Editing a nanobody against a putative plasmid-related protein

The surface this nanobody covers is a mostly helical face of a putative plasmid-related protein from Gammaproteobacteria, together with the adjoining loops. It mixes hydrophobic side chains with lysines, arginines and aspartates. All structures here are modeled, and the effects on binding are estimates that have not been tested at the bench.

Target sequence: MRVSAVQKDILFVLYQLELRGFLKPIPATDILTMLNKSRATEVFGTNFRVSCHKLNENGLVHMHRSLQTLRLSFTLTELGREKASMMC

Starting nanobody: EVQLVESGGGVVQPGGSLRLSCAASGFTISNELLYWYRQAAGIERELIASIGPNDTTDYVDSVKGRFTISRDNSENTMYLQMNSLRAEDTGLYYCARLGPAVRYGRDGSIVLYDYWGQGTLVTVSS

Backbone model:
Amino acid sequence: MRVSAVQKDILFVLYQLELRGFLKPIPATDILTMLNKSRATEVFGTNFRVSCHKLNENGLVHMHRSLQTLRLSFTLTELGREKASMMC
Amino acid sequence: EVQLVESGGGVVQPGGSLRLSCAASGFTISNELLYWYRQAAGIERELIASIGPNDTTDYVDSVKGRFTISRDNSENTMYLQMNSLRAEDTGLYYCARLGPAVRYGRDGSIVLYDYWGQGTLVTVSS
Repeated sequence: MRVSAVQKDILFVLYQLELRGFLKPIPATDILTMLNKSRATEVFGTNFRVSCHKLNENGLVHMHRSLQTLRLSFTLTELGREKASMMC
Repeated sequence: EVQLVESGGGVVQPGGSLRLSCAASGFTISNELLYWYRQAAGIERELIASIGPNDTTDYVDSVKGRFTISRDNSENTMYLQMNSLRAEDTGLYYCARLGPAVRYGRDGSIVLYDYWGQGTLVTVSS
């Protein structure tokens, strides 16, 4: 399964947060903000959203949508966690 | 130099309140992921509260409804308001910051670093 650089970063950030005890879904906007602090080239919202949807389609993340705000947040699946742990 | 300095710990009776402060220097706290850990004697550190870069707060179930995390950008300080304190809340409380990722190599691999304070002691005893 091929994973883009942006997708790898998303998996890595989610995995590192899990290791720190952040076990609830992480808001998409928080993930994007954290990625853009670390990248020389900014990830735009459209590309970020496409990357999140592809990760979800490939079974690497769970997508959670707030019923109140419709905002997205994400957790790793077992497969996504396995993939992220190998990317060290 | 990045520093985090906790203060506000002390001895308090069950049911009491304390406010912990985490004064930051060497960086601005706006849009940072900041969090509090605690460590009771003989136990691993546990994450108890966090405030995300877009001000979303989260808590572990054992403190939810009793503890409130916040930040004051004008004072560059994060706070943990602790109400209805219990004996099991006794421990050393650390504030922490998820630092910026460092990229390296041709593939743009990243490493995330944490920054920690020295801790402030909270003792809840009758």

Numbering runs sequentially along each chain, not by an antibody scheme. At the start, the binder's CDR1 contacts target F22 and K37, while CDR2 reaches from target F22 and K24 to D30 and T33. CDR3 meets target D9, F12, Q16, R20, S38 and R39. Each round edits the working design, meaning the best one so far, and is compared with it.

Round 1 tries S30->H and Y35->F in CDR1. S30 has no stable contact, and Y35 rests against target F22. The complex with these edits is predicted to be looser than with the working design. H30 only grazes target K37, F35 only grazes target L17 and F22, and binder L33 loses its contact with F22. Poorer packing around that ring may be the cause, though the edits cannot be separated.

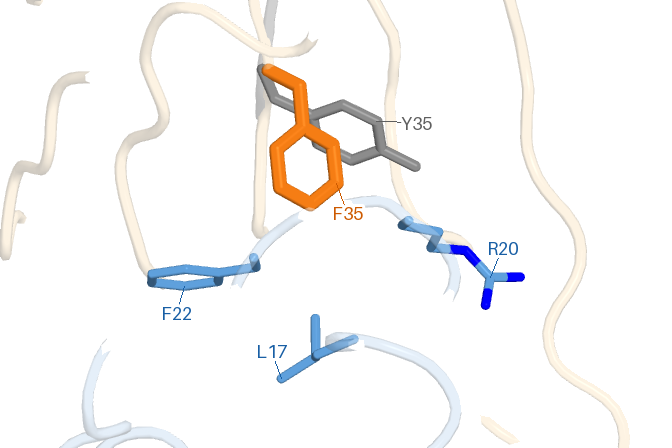
Y35->F beside target L17, R20 and F22, with the old side chain gray, the new one orange and target residues blue. Each close-up shows one of several predicted models, with close polar atoms joined by dashes; the text counts only contacts that most of the models share.

Round 2 pairs E32->Y in CDR1 with R103->Y in CDR3. E32 forms a salt bridge with target K37. R103 forms one with target D9, hydrogen bonds to the S38 backbone and lies against the like-charged R39. The prediction: a far worse binder. No reliable pose emerges, so the new contacts are unknown. Removing the charged partners of both salt bridges is a plausible reason.

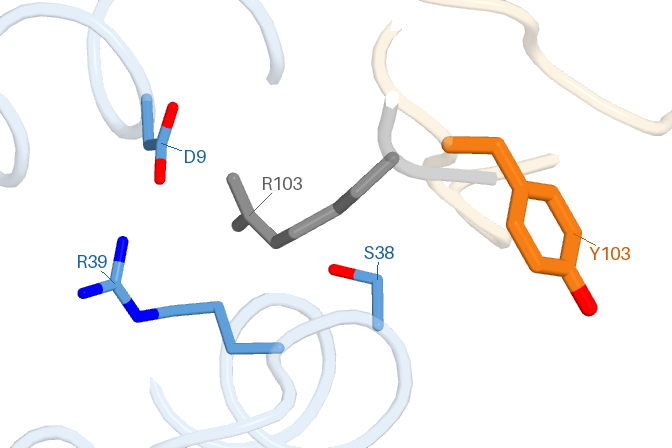
R103->Y with target D9, S38 and R39.

Round 3 makes A101->V and G108->P in CDR3. A101 just brushes target S38, and G108 has no lasting contact. For this variant, we'd expect stronger binding, and it becomes the working design. V101 sits against target M34, and P108 against target F12 and M87. Binder L33 also gains target M34, although binder Y37 loses its hydrogen bond to the target R20 backbone. Added nonpolar contact and a stiffer loop could both help, but neither edit can take the credit alone.

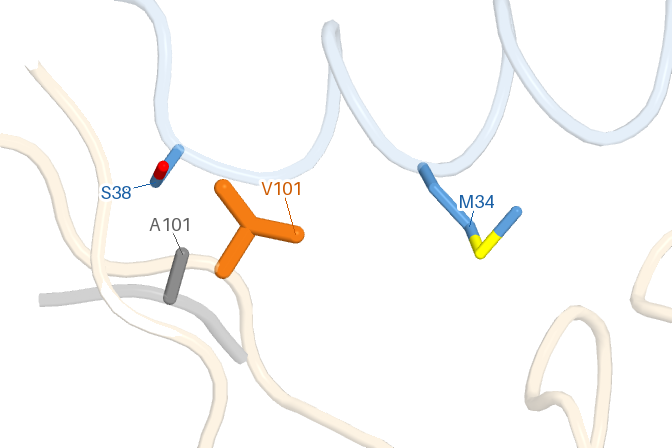
A101->V with target M34 and S38.

Round 4 tries D114->Q in CDR3, where the aspartate lies against target R20 in a salt bridge. The edit is predicted to make the nanobody bind worse. Q114 still touches R20 and hydrogen bonds to it, but a neutral amide probably cannot replace the attraction between a carboxylate and an arginine.

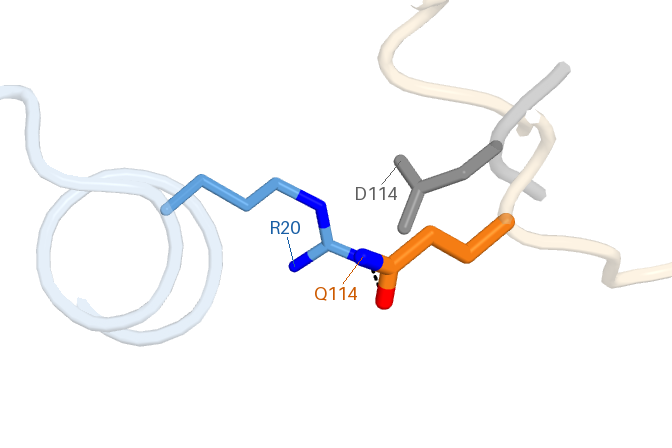
D114->Q with target R20.

Round 5 combines S50->M and N54->R in CDR2. S50 touches target F22, while N54 hydrogen bonds to target D30, T33 and the backbone of T29. The modeled complex is likely much looser than with the working design. M50 still meets F22, but R54 merely leans on T29. The loss of asparagine's short-range hydrogen bonds is a likely cause, though crowding by the methionine may contribute.

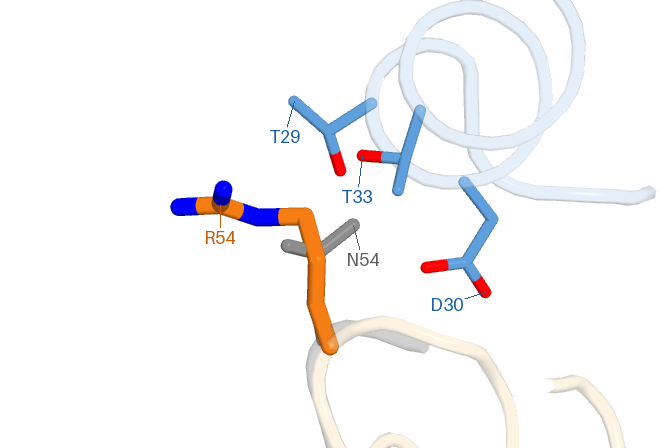
N54->R with target T29, D30 and T33.

Round 6 makes T56->S in CDR2, where the threonine now only skims target D30. The computed result: essentially no change in binding, so T56 stays. S56 gains a hydrogen bond to D30, which may be worth little more than the bonds to water it replaces.

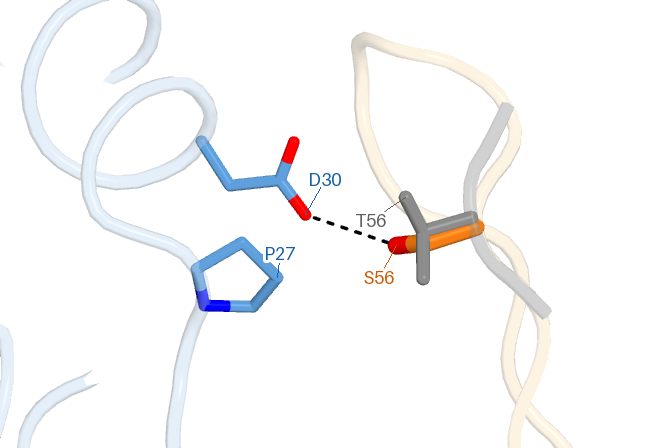
T56->S with target P27 and D30.

Round 7 tries Y35->H in CDR1 and L112->I in CDR3. Y35 contacts target F22, and L112 contacts target F12 and Q16. We'd expect this variant to bind more weakly than the working design. H35 keeps touching F22, while I112 sits among target Q16, L17, R20 and M34, with its backbone hydrogen bonded to Q16 and R20. These richer contacts do not explain the result. As in round 1, replacing the tyrosine is a suspect, but it is not tested alone.

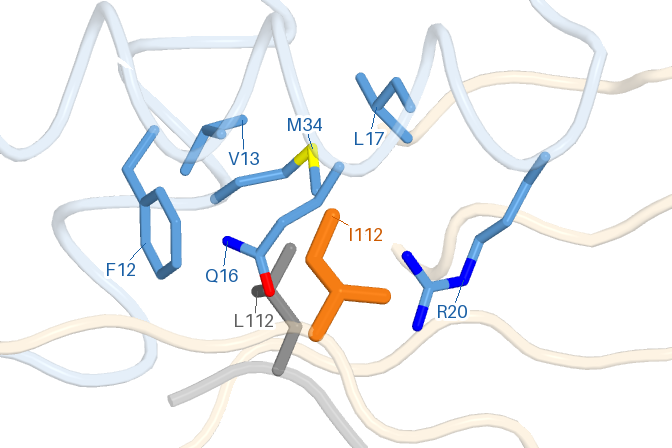
L112->I with target F12, Q16, L17, R20 and M34.

Round 8 makes V102->L in CDR3, where the valine hardly reaches target S38. By the prediction, this makes the nanobody bind better, and it is carried forward. L102 settles against S38, and binder P100 and T56 pick up target M34 and P27, respectively. The longer side chain probably closes a small gap and may help seat the rest of the binder.

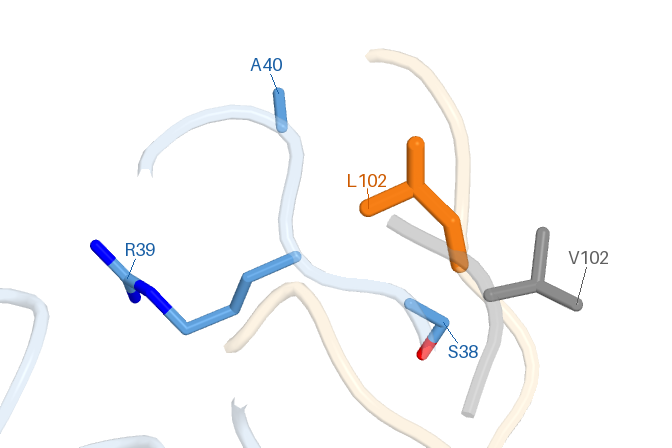
V102->L with target S38, R39 and A40.

Round 9 tries S109->P in CDR3. In the working design, the serine hydrogen bonds to target D9 through both its backbone and its side chain. The resulting complex is predicted to be far looser. P109 holds no steady contact, and binder P100 loses target M34 and K37. Proline has neither a hydroxyl nor a backbone NH to offer an aspartate, and its ring may also distort the loop.

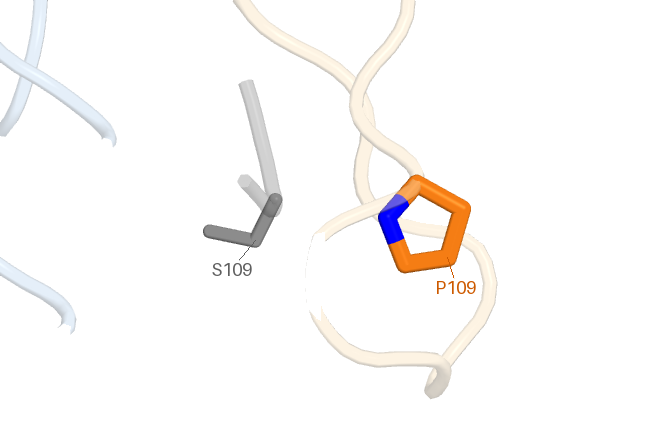
S109->P, with the old binder laid onto the new pose and no target residue close enough to draw.

Round 10 pairs L33->T in CDR1 with G52->M in CDR2. L33 lies against target F22 and M34, and G52 grazes target D30. The modeled verdict: a much worse binder. Neither new residue keeps a stable contact, and binder N54 loses its hydrogen bond to target T33. Threonine may be too short and polar for the hydrophobic patch, or methionine too bulky for the glycine's place, or both.

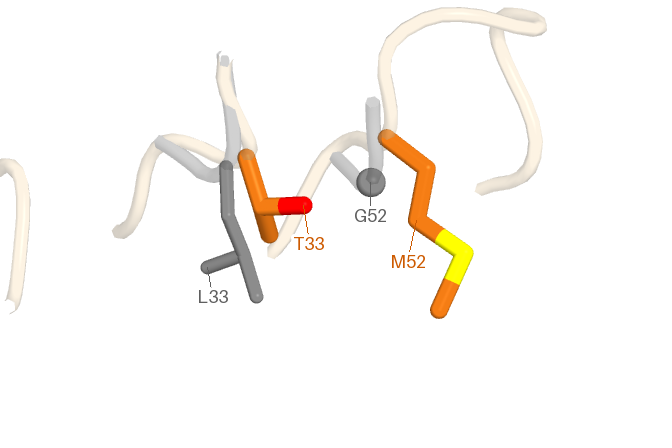
L33->T and G52->M, with the old binder laid onto the new pose and no target residue within drawing range.

Round 11 makes V111->I in CDR3, where the valine lightly touches target F12 and Q16. We'd expect binding about on par with the working design's, and V111 stays. I111 only brushes Q16, so the added carbon apparently finds little to bury against.

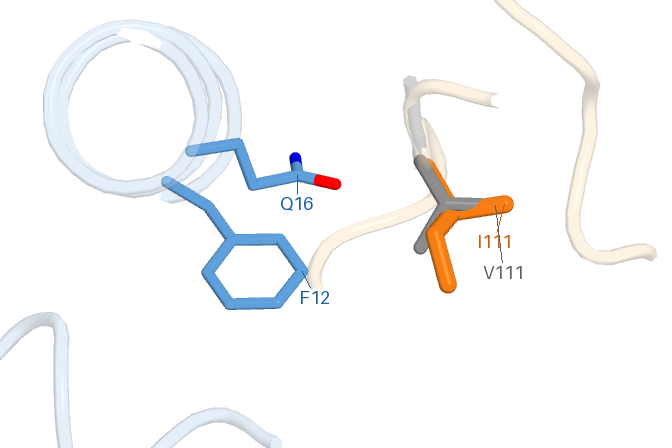
V111->I with target F12 and Q16.

Round 12 tries D114->P, at the CDR3 aspartate that pairs with target R20. This is predicted to make the nanobody bind far worse. The variant cannot be placed on the target with confidence. Like glutamine, proline removes the charge, and its added constraint on the backbone at the base of the loop may explain the larger penalty.

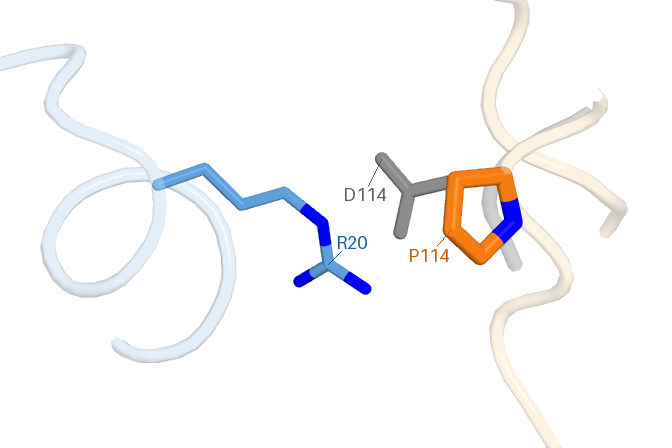
D114->P with target R20, the variant laid onto the earlier design's pose.

Round 13 makes S109->Y, at the CDR3 serine that hydrogen bonds to target D9. The modeled complex is likely looser than with the working design. Y109 only skims target K8, D9 and M87, and binder P108 loses its packing against K8 and D9. Both tyrosine and proline give up the hydrogen bonds to D9, which suggests that a small donor suits this spot.

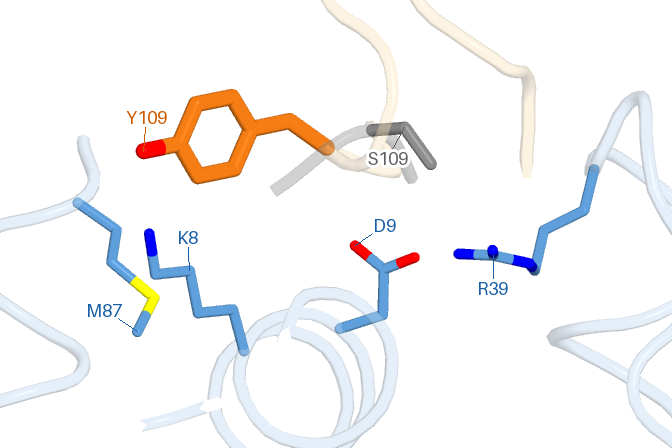
S109->Y with target K8, D9, R39 and M87.

Round 14 combines R103->M and D107->F in CDR3. By now R103 hydrogen bonds to the backbone of target M87, while D107 touches target A5 and forms a salt bridge with K8. The prediction: a far poorer binder. M103 makes only glancing contact with target D9 and F12, and F107 finds no steady partner. The pair seems to give up polar bonds for almost no packing, though each edit's share is unknown.

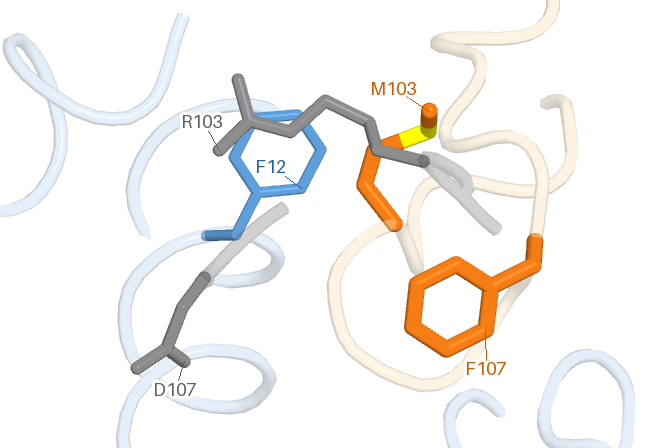
R103->M and D107->F with target F12, the old binder laid onto the new pose.

Round 15 tries V101->I in CDR3. In the current model, the valine only brushes target S38. For this variant, we'd expect weaker binding than the working design's. I101 gains target F12 and V13 and a backbone hydrogen bond to S38, but binder N54, T56 and P100 lose the contacts they gained in round 8. The larger side chain may fit locally at the cost of shifting the rest of the interface.

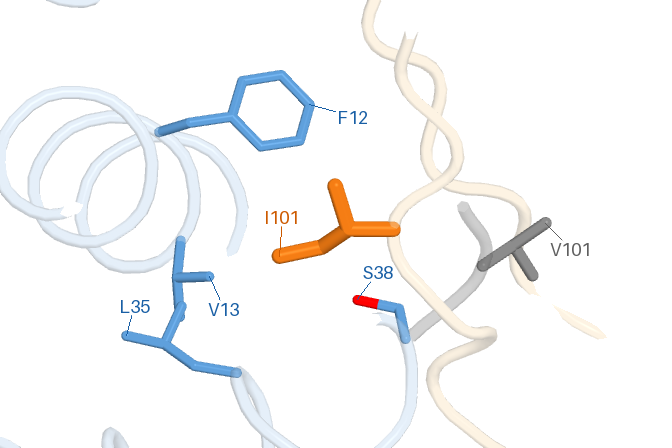
V101->I with target F12, V13, L35 and S38.

Round 16 makes L98->D in CDR3, where the leucine lies along target R20. The edit is computed to make binding much worse, and no dependable pose comes out. A nearby arginine does not guarantee that an acid will fit. Leucine probably covers the nonpolar stem of R20, close to target L17 and F22, where burying a charge would be costly.

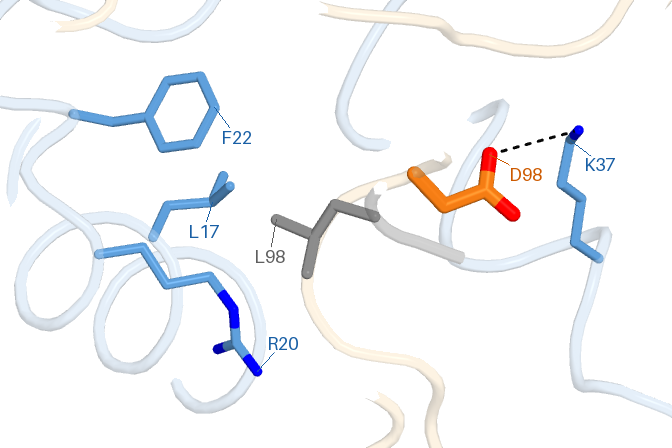
L98->D with target L17, R20, F22 and K37.

Round 17 tries G99->E in CDR3, where the glycine has no stable target contact. The complex is predicted to be tighter, and this variant becomes the working design. E99 has no stable contact either, so nothing direct explains the gain. Elsewhere, binder D61 gains a salt bridge with target K24, binder D107 packs against target K8, and P108 trades its packing for a backbone hydrogen bond to K8. Replacing a flexible glycine may reshape the loop, and the negative charge may suit this rather basic surface.

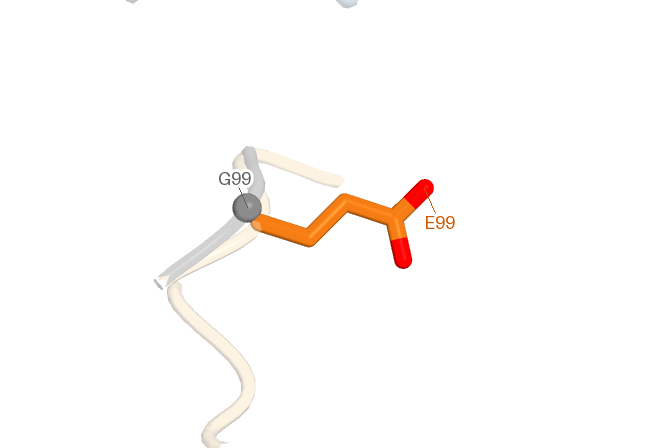
G99->E, with no target residue near enough to draw.

The best design overall carries G99->E, A101->V, V102->L and G108->P, all in CDR3. It is predicted to bind far better than the start, and its interface is modeled with confidence.

Final nanobody: EVQLVESGGGVVQPGGSLRLSCAASGFTISNELLYWYRQAAGIERELIASIGPNDTTDYVDSVKGRFTISRDNSENTMYLQMNSLRAEDTGLYYCARLEPVLRYGRDPSIVLYDYWGQGTLVTVSS

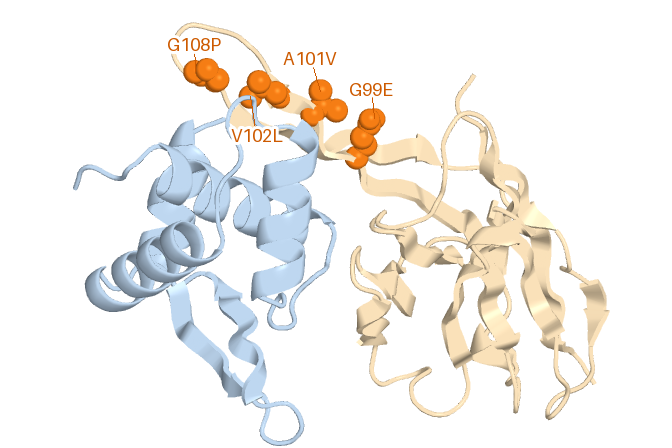
The whole final complex, with the target pale blue, the binder pale orange and side chains that differ from the start as orange spheres.

For this target, the predictions favor a hydrophobic center bordered by well-matched polar groups. Binder L33, Y35, L47 and S50 surround target F22, while binder L33, P100 and L112 cover target M34. Target R20 appears to want both a nonpolar neighbor at binder position 98 and an acid at 114. Acids also meet the target's lysines, with binder E32 at K37, D58 and D61 at K24, and D107 at K8, though none of those is tested alone. Compact polar residues look best at binder 54, facing target D30 and T33, and at 109, although in the final model that serine has moved from target D9 to F12.

Within CDR3, the predictions favor moderate nonpolar bulk, with leucine at 102 and valine rather than isoleucine at 101. They also favor glutamate at 99 and, at least alongside V101, proline at 108. They argue against proline at 109 or 114, tyrosine at 109, an acid at 98, and trading established salt bridges or hydrogen bonds for larger side chains.